# Shaping a minibinder for a thioesterase domain

The target is a thioesterase domain-containing protein from Thermovenabulum gondwanense, and the sequence used here may be just one domain of it. Its site combines a helical surface with a neighbouring β-strand.

Target sequence: MILKGFTTPAMLNQYGVTSFGSLMTAMANAGLEAFRIVKRLETIPDTFTVYFSKPVQLKEDIIIKAEIMEIGRKAGKVEINVENQNGMIAKGVMSVKVLIR

The starting design is a 92-residue minibinder: SEELEELENIFQAIEDIILDIIRKLEKKGKELEEIRVILNSNFGGNKVYVEIEFFLKDGKVSALEILEKKDKKGKIKKKKYKLDDGEIELEN

The predicted pose of the binder on its target:
Amino acid sequence: MILKGFTTPAMLNQYGVTSFGSLMTAMANAGLEAFRIVKRLETIPDTFTVYFSKPVQLKEDIIIKAEIMEIGRKAGKVEINVENQNGMIAKGVMSVKVLIR
Amino acid sequence: SEELEELENIFQAIEDIILDIIRKLEKKGKELEEIRVILNSNFGGNKVYVEIEFFLKDGKVSALEILEKKDKKGKIKKKKYKLDDGEIELEN
Repeated sequence: MILKGFTTPAMLNQYGVTSFGSLMTAMANAGLEAFRIVKRLETIPDTFTVYFSKPVQLKEDIIIKAEIMEIGRKAGKVEINVENQNGMIAKGVMSVKVLIR
Repeated sequence: SEELEELENIFQAIEDIILDIIRKLEKKGKELEEIRVILNSNFGGNKVYVEIEFFLKDGKVSALEILEKKDKKGKIKKKKYKLDDGEIELEN
């Protein structure tokens, strides 16, 4: 299982608070990419659960780490953690369906 | 990919709901600690069921929503909020 980390620019809305939508999109993409890169499996999302700490101000670069938890023939699970220099700002778990040809 | 575009549209609609509720909680002097988003959906389907829980210092409120996907513009057809103190309706 491979940790995937990357840094993104700060994502802010009009109130100086992180874009929850953009962050969730980045997390889901990191999860799908983990399956594609690590297992060479194309997947689609099935369920998604995420927790955000308050306040969620993303004025700094972040690291998104995706870790495959489970992989079966037709389904998988991936944990996605988002951190900045002060610690964890979001945690998610996504289940996926595996696309077979 | 088309699947990622659909997810992005759904997540942006969820963001609009979250920000609207945060603003209302702030007007009531509530102190928000955590937000939990649960998508329980068949992403291949036309509807997405979303539960959003707002954990406050002195309580919890929940919003339940059924989002209908329309087109690539990401417009959500129906929105309905339910909070512990009552139901909050949004336009359309």

The binder's first helix lies against the target's helical surface, from F20 to N29, and also reaches target I44 and P45. The binder's first strand pairs with the target's strand through backbone hydrogen bonds to F48, V50 and F52.

All structures and binding outcomes here are computational predictions, and none comes from an assay. Each trial makes one or more substitutions in the running best, initially the starting design, and is judged against it.

## The first helix and its surroundings

What does F11R, in the binder's first helix, do to the design? Predicted affinity is far lower. The original phenylalanine rests among target G21, M24, T25, A28 and F48, whereas the arginine variant cannot be placed reliably on the target. This largely nonpolar patch probably offers little to compensate for burying a charge, and F11 stays.

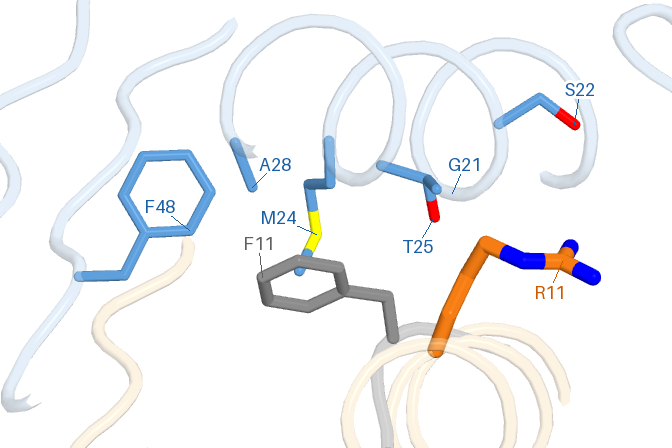
F11R is shown with the old side chain in gray, the new one in orange, and target residues including M24, T25 and F48 in blue. Throughout, dashed lines are the polar contacts of just the one model drawn; a bond that most other predictions lack is treated as absent in the text.

How does the binder fare with E15L/F43V? It is predicted to bind far worse. Binder E15, in the first helix, hydrogen-bonds to target S19 and the backbone of G21, while binder F43, in a loop, lies against target P45 and D46. The variant has no dependable binding pose. Leucine cannot make those side-chain hydrogen bonds and valine has less reach than phenylalanine, so either substitution could be responsible.

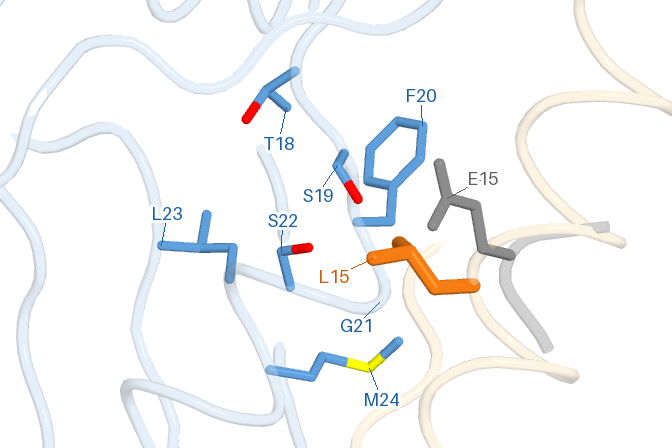
E15L is shown near target S19, F20 and G21, with the variant laid onto the earlier design's pose.

What about E15D/L64F? This pair ranks about the same and is not adopted. The shorter aspartate keeps the hydrogen bond to target S19 and bonds to the backbone of F20 in place of G21, although binder L19 loses its contact with target F20. Position 64, in the binder's third strand, makes no lasting target contact with either side chain. A carboxylate of either length seems to suit the start of the target helix, where backbone NH groups are typically available.

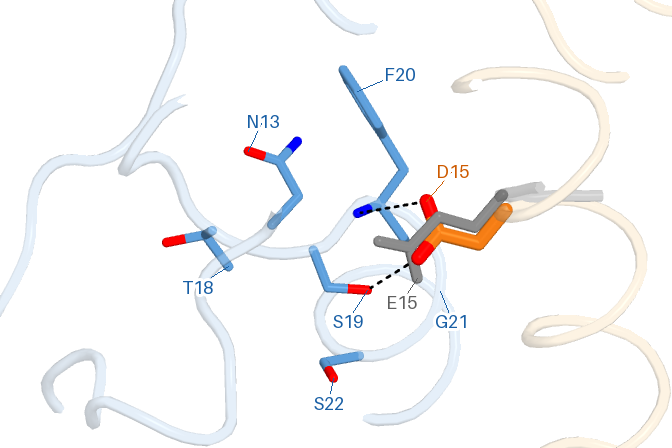
E15D is shown beside target S19, F20 and G21.

Where does F11L leave the design? It ranks lower. Leucine still meets target M24, T25 and F48 but gives up the ring's packing against G21 and A28, and binder V37 no longer rests on target V50. Being hydrophobic is apparently not enough here, since the smaller side chain covers less of the patch.

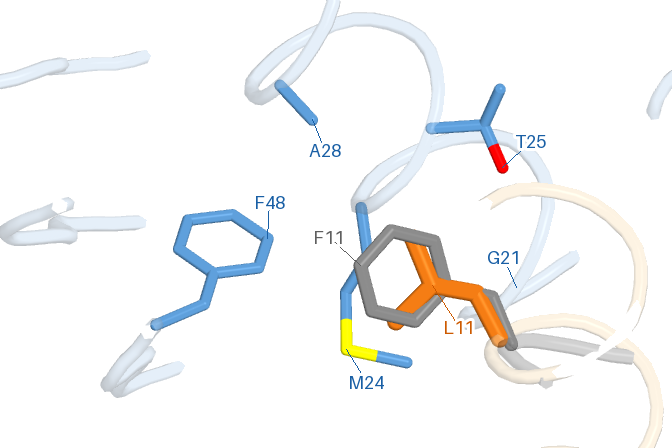
F11L is shown among target G21, M24, T25, A28 and F48.

## The first strand, the adjoining loop and the helix

What follows from L32Q/V37M? The variant is expected to be a much weaker binder. In the running best, the binder's loop residue L32 only grazes target K54, while its strand residue V37 has both side-chain contact and backbone pairing with target V50. No trustworthy pose emerges after the change. A long, flexible methionine may support the strand less well than a β-branched valine, but its effect cannot be separated from that of L32Q.

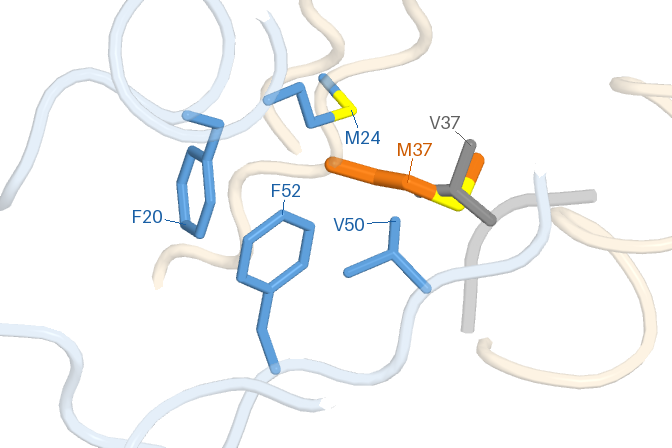
V37M is shown near target F20, M24, V50 and F52, with the variant laid onto the earlier design's pose.

How does E15M/L32F compare with the running best? It ranks far lower, so the starting design remains in place. The variant's position on the target is too uncertain to read contacts from. Methionine lacks the carboxylate that bonds to target S19 and G21, which fits the idea that binder position 15 needs a polar group. However, both nonpolar replacements there come with a second substitution, and binder L32 is also altered in the preceding trial.

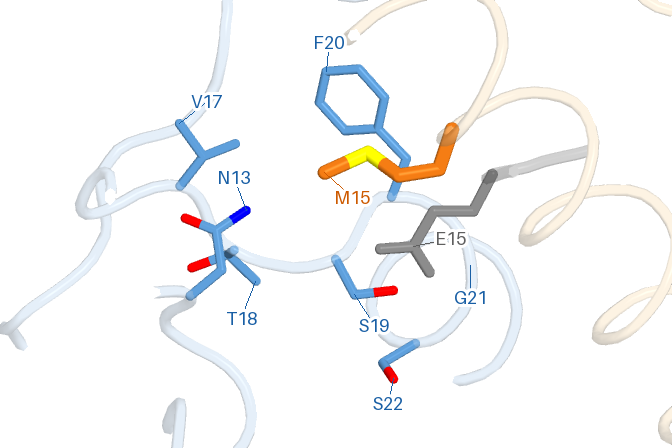
E15M is shown next to target S19, F20, G21 and S22.

## Around the paired strands

Does G74F, in the binder's fourth strand, make a difference? Predicted affinity is higher, and the variant becomes the running best. Neither the glycine nor the phenylalanine has a persistent contact with the target, so the contacts do not explain the gain.

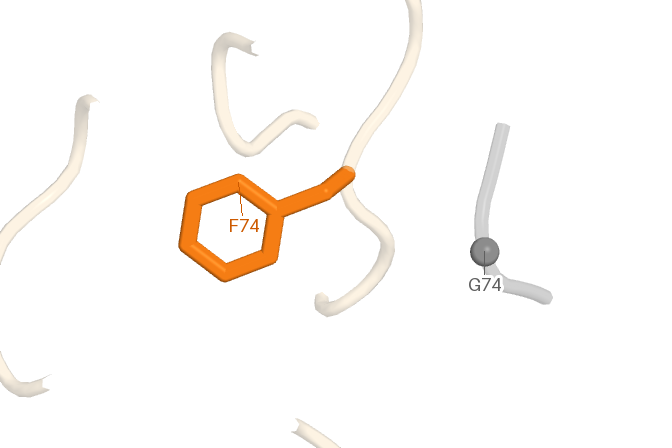
G74F is shown with the old binder laid onto the new pose and no target residue near enough to draw.

What happens when E8K/R36K is added? The design is predicted to bind better, and both substitutions are carried forward. In the binder's helix, K8 lies against target T25 as the glutamate does. In its first strand, K36 preserves the arginine's packing and hydrogen bond with target Y51. The charge reversal at position 8 or the slimmer side chain at 36 might help, but the unchanged partners give no grounds for crediting either.

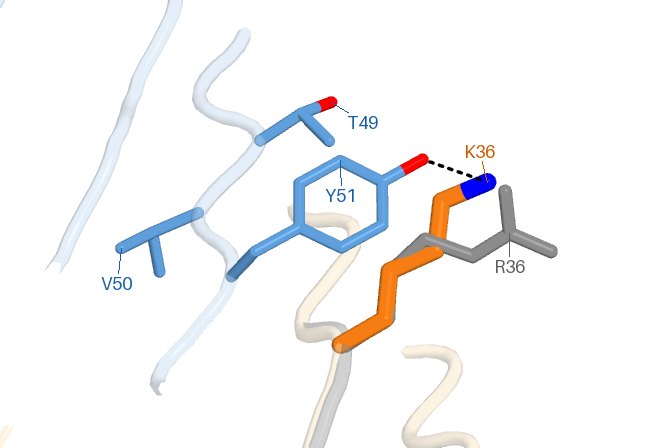
R36K is shown alongside target T49, V50 and Y51.

What is the effect of S41F, in the loop after the binder's first strand? The modelled interface improves, and F41 joins the running best. Serine only brushes target D46, whereas phenylalanine lies along P45, D46, T47 and F48, and its backbone hydrogen-bonds to that of D46. Some packing is lost, between binder E3 and target I44, binder V37 and target V50, and binder F43 and target P45. The newly covered surface and extended backbone pairing appear to outweigh those losses.

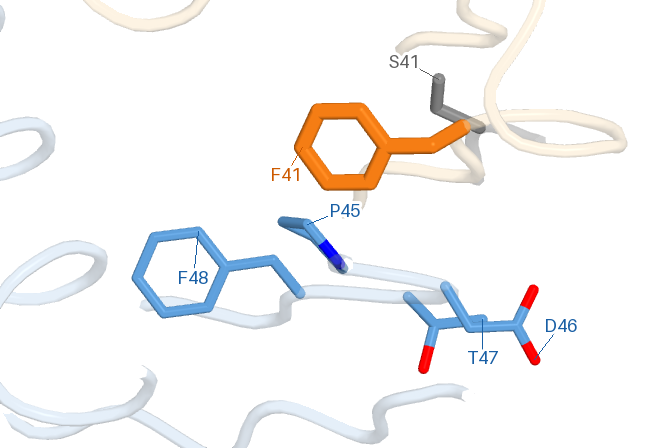
S41F is shown with target P45, D46, T47 and F48.

## Across the helix and strand faces

How does the design respond to L7H in the first helix? It is expected to be a weaker binder. In the running best, L7 lightly touches target T25, A28, L32 and P45. Histidine settles against P45, and binder E15 gains a hydrogen bond to the backbone of target F20, so the contacts alone do not account for the drop. One possibility is that a polar ring is costly to bury in these mostly nonpolar surroundings.

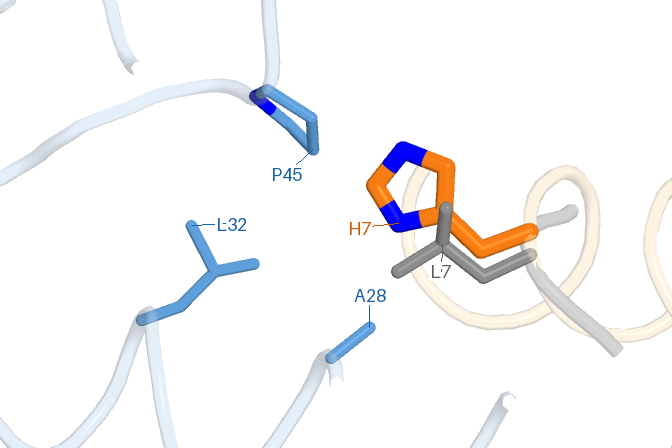
L7H is shown near target A28, L32 and P45.

What comes of I14F/K36G? The modelled interface deteriorates. Binder position 14, in the helix, contacts target M24 with either side chain, but glycine at 36 gives up the lysine's packing against target T49 and Y51 and its hydrogen bond to Y51. Binder E34 and I38 pick up contacts with those residues, while binder L4 replaces K8 against target T25 and binder E15 stops packing against target G21. Glycine also tends to destabilize strands, making it a plausible cause, though I14F may contribute.

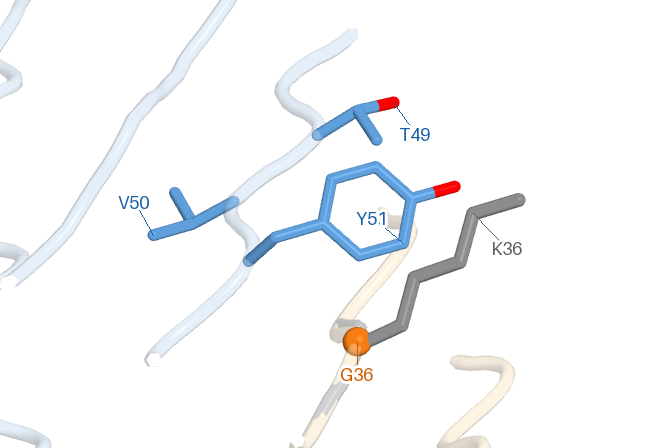
K36G is shown opposite target T49, V50 and Y51.

Where does E3L/L39F place the design? It ranks higher and becomes the running best. Near the start of the binder's helix, L3 reaches target I44 and P45, where the glutamate by now has no stable contact. In the first strand, F39 keeps the packing and backbone pairing with target F48 and extends to M24. Binder I14 loses its contact with M24, and binder E15 gains a bond to the backbone of target F20. Both substitutions bring nonpolar surfaces together, so either or both could supply the gain.

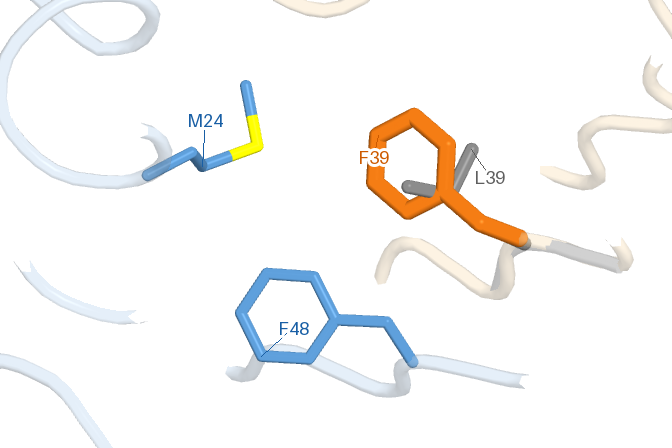
L39F is shown with target M24 and F48.

Does L4S, one step along the helix, change the picture? Predicted affinity is essentially unchanged, and L4 is retained. Leucine rests against target T25 and N29, while serine makes only glancing contact with N29. This packing near the end of the binder's helix seems to contribute little.

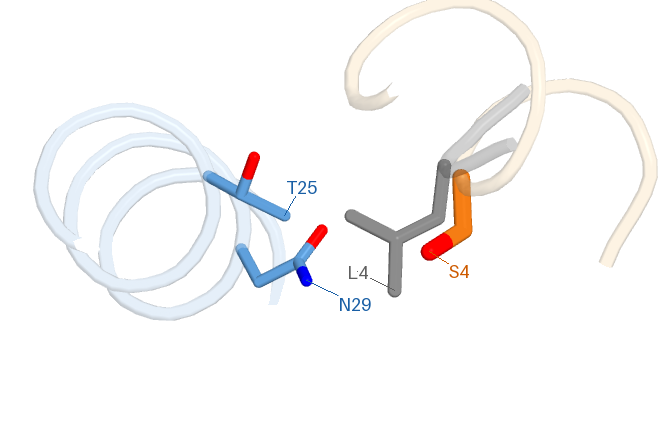
L4S is shown beside target T25 and N29.

What does F11I do to the running best? The variant is predicted to bind far worse. Isoleucine keeps contact with target G21 and M24 but loses T25, A28 and F48. Packing also disappears between binder E15 and target S19, and between binder F41 and target T47. A short, β-branched side chain probably cannot span the patch as the ring does. Together with the arginine and leucine variants, this suggests that both shape and nonpolar character matter at position 11.

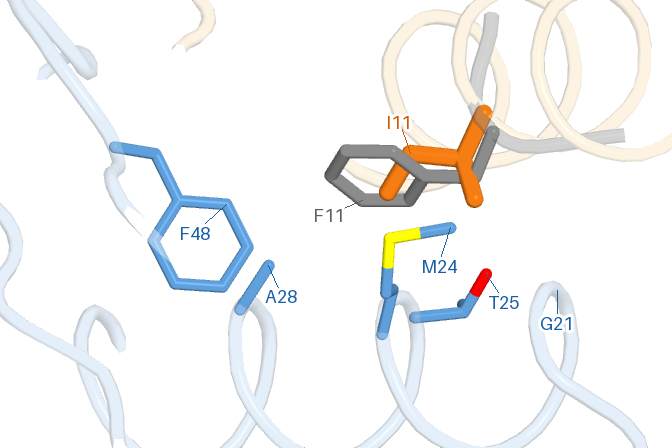
F11I is shown among target G21, M24, T25, A28 and F48.

How does E34D, in the binder's first strand, fare? It ranks about level with the running best and is not kept. Glutamate only skims target Y51 and F52, and aspartate is similarly marginal beside F52 and S53. Shortening a side chain with so little involvement, while keeping its charge, presumably disturbs little.

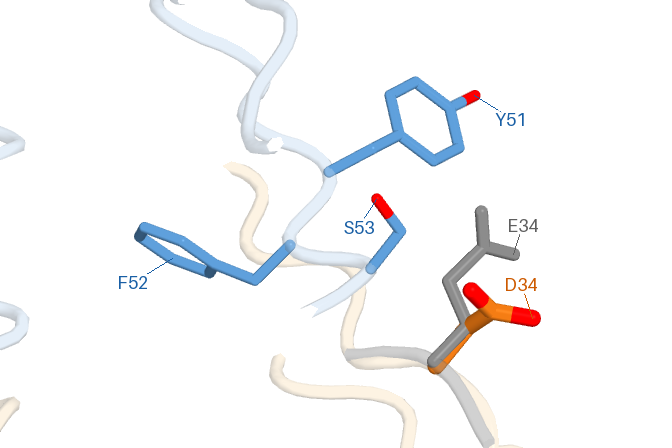
E34D is shown near target Y51, F52 and S53.

What is the result of E34I/K36G? Predicted affinity is lower, and neither substitution is adopted. Binder I34 makes no sustained contact, and G36 merely grazes target Y51 and F52, without the lysine's hold on T49 and Y51. New contacts join binder L3 to target L32, binder E15 to target N13, and the backbones of binder V37 and target F52. Meanwhile, binder E15 loses its packing against target F20 and G21, and binder L19 loses F20. Both trials containing K36G rank lower, which points to a useful side chain at 36, although neither tests it alone.

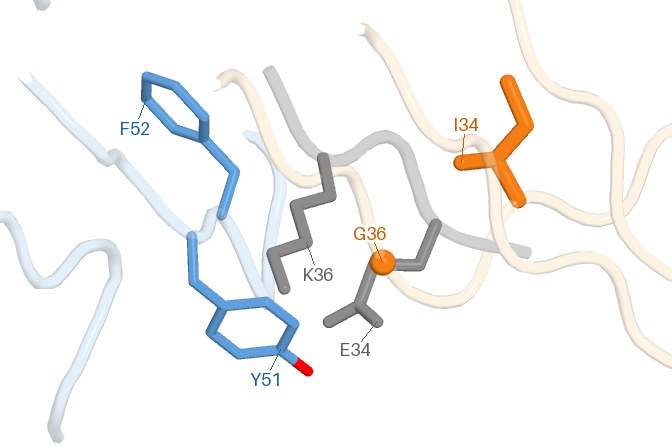
E34I/K36G is shown near target Y51 and F52, with the old binder laid onto the new pose.

## The whole interface

The best design overall carries E3L/E8K/R36K/L39F/S41F/G74F. It ranks far higher than the starting design, and its interface is predicted with confidence.

Final sequence: SELLEELKNIFQAIEDIILDIIRKLEKKGKELEEIKVIFNFNFGGNKVYVEIEFFLKDGKVSALEILEKKDKKFKIKKKKYKLDDGEIELEN

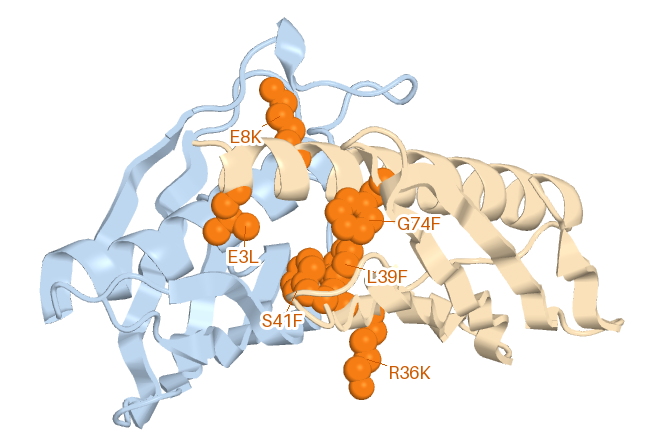
The whole final complex is shown with the target in pale blue, the binder in pale orange, and side chains that differ from the start as orange spheres.

Along the binder's helix, the predictions favor phenylalanine at 11, spanning the target patch around M24, T25 and F48. They also appear to favor a carboxylate at 15, glutamate or aspartate, to bond with target S19 and the nearby backbone. Nonpolar binder residues I18, L19, I22 and I35 cover target F20, though no trial varies them. Near target P45, leucine is preferred to histidine at binder position 7.

Along the strand, the favored design pairs the backbones of binder positions 35, 37, 39 and 41 with target F52, V50, F48 and D46. Phenylalanine at 41 is the interface gain most clearly tied to a single substitution, and a long side chain that can donate a hydrogen bond at 36 seems to suit target Y51. Binder L3 with F39, and K8 with K36, are supported only as pairs, while F74 helps for no reason visible at the interface. Positions 4 and 34 tolerate serine and aspartate, respectively.

The predictions argue most directly against a charged or smaller aliphatic residue at binder position 11. With less certainty, because the substitutions come in pairs, they also disfavor nonpolar residues at 15, glycine at 36 and methionine at 37.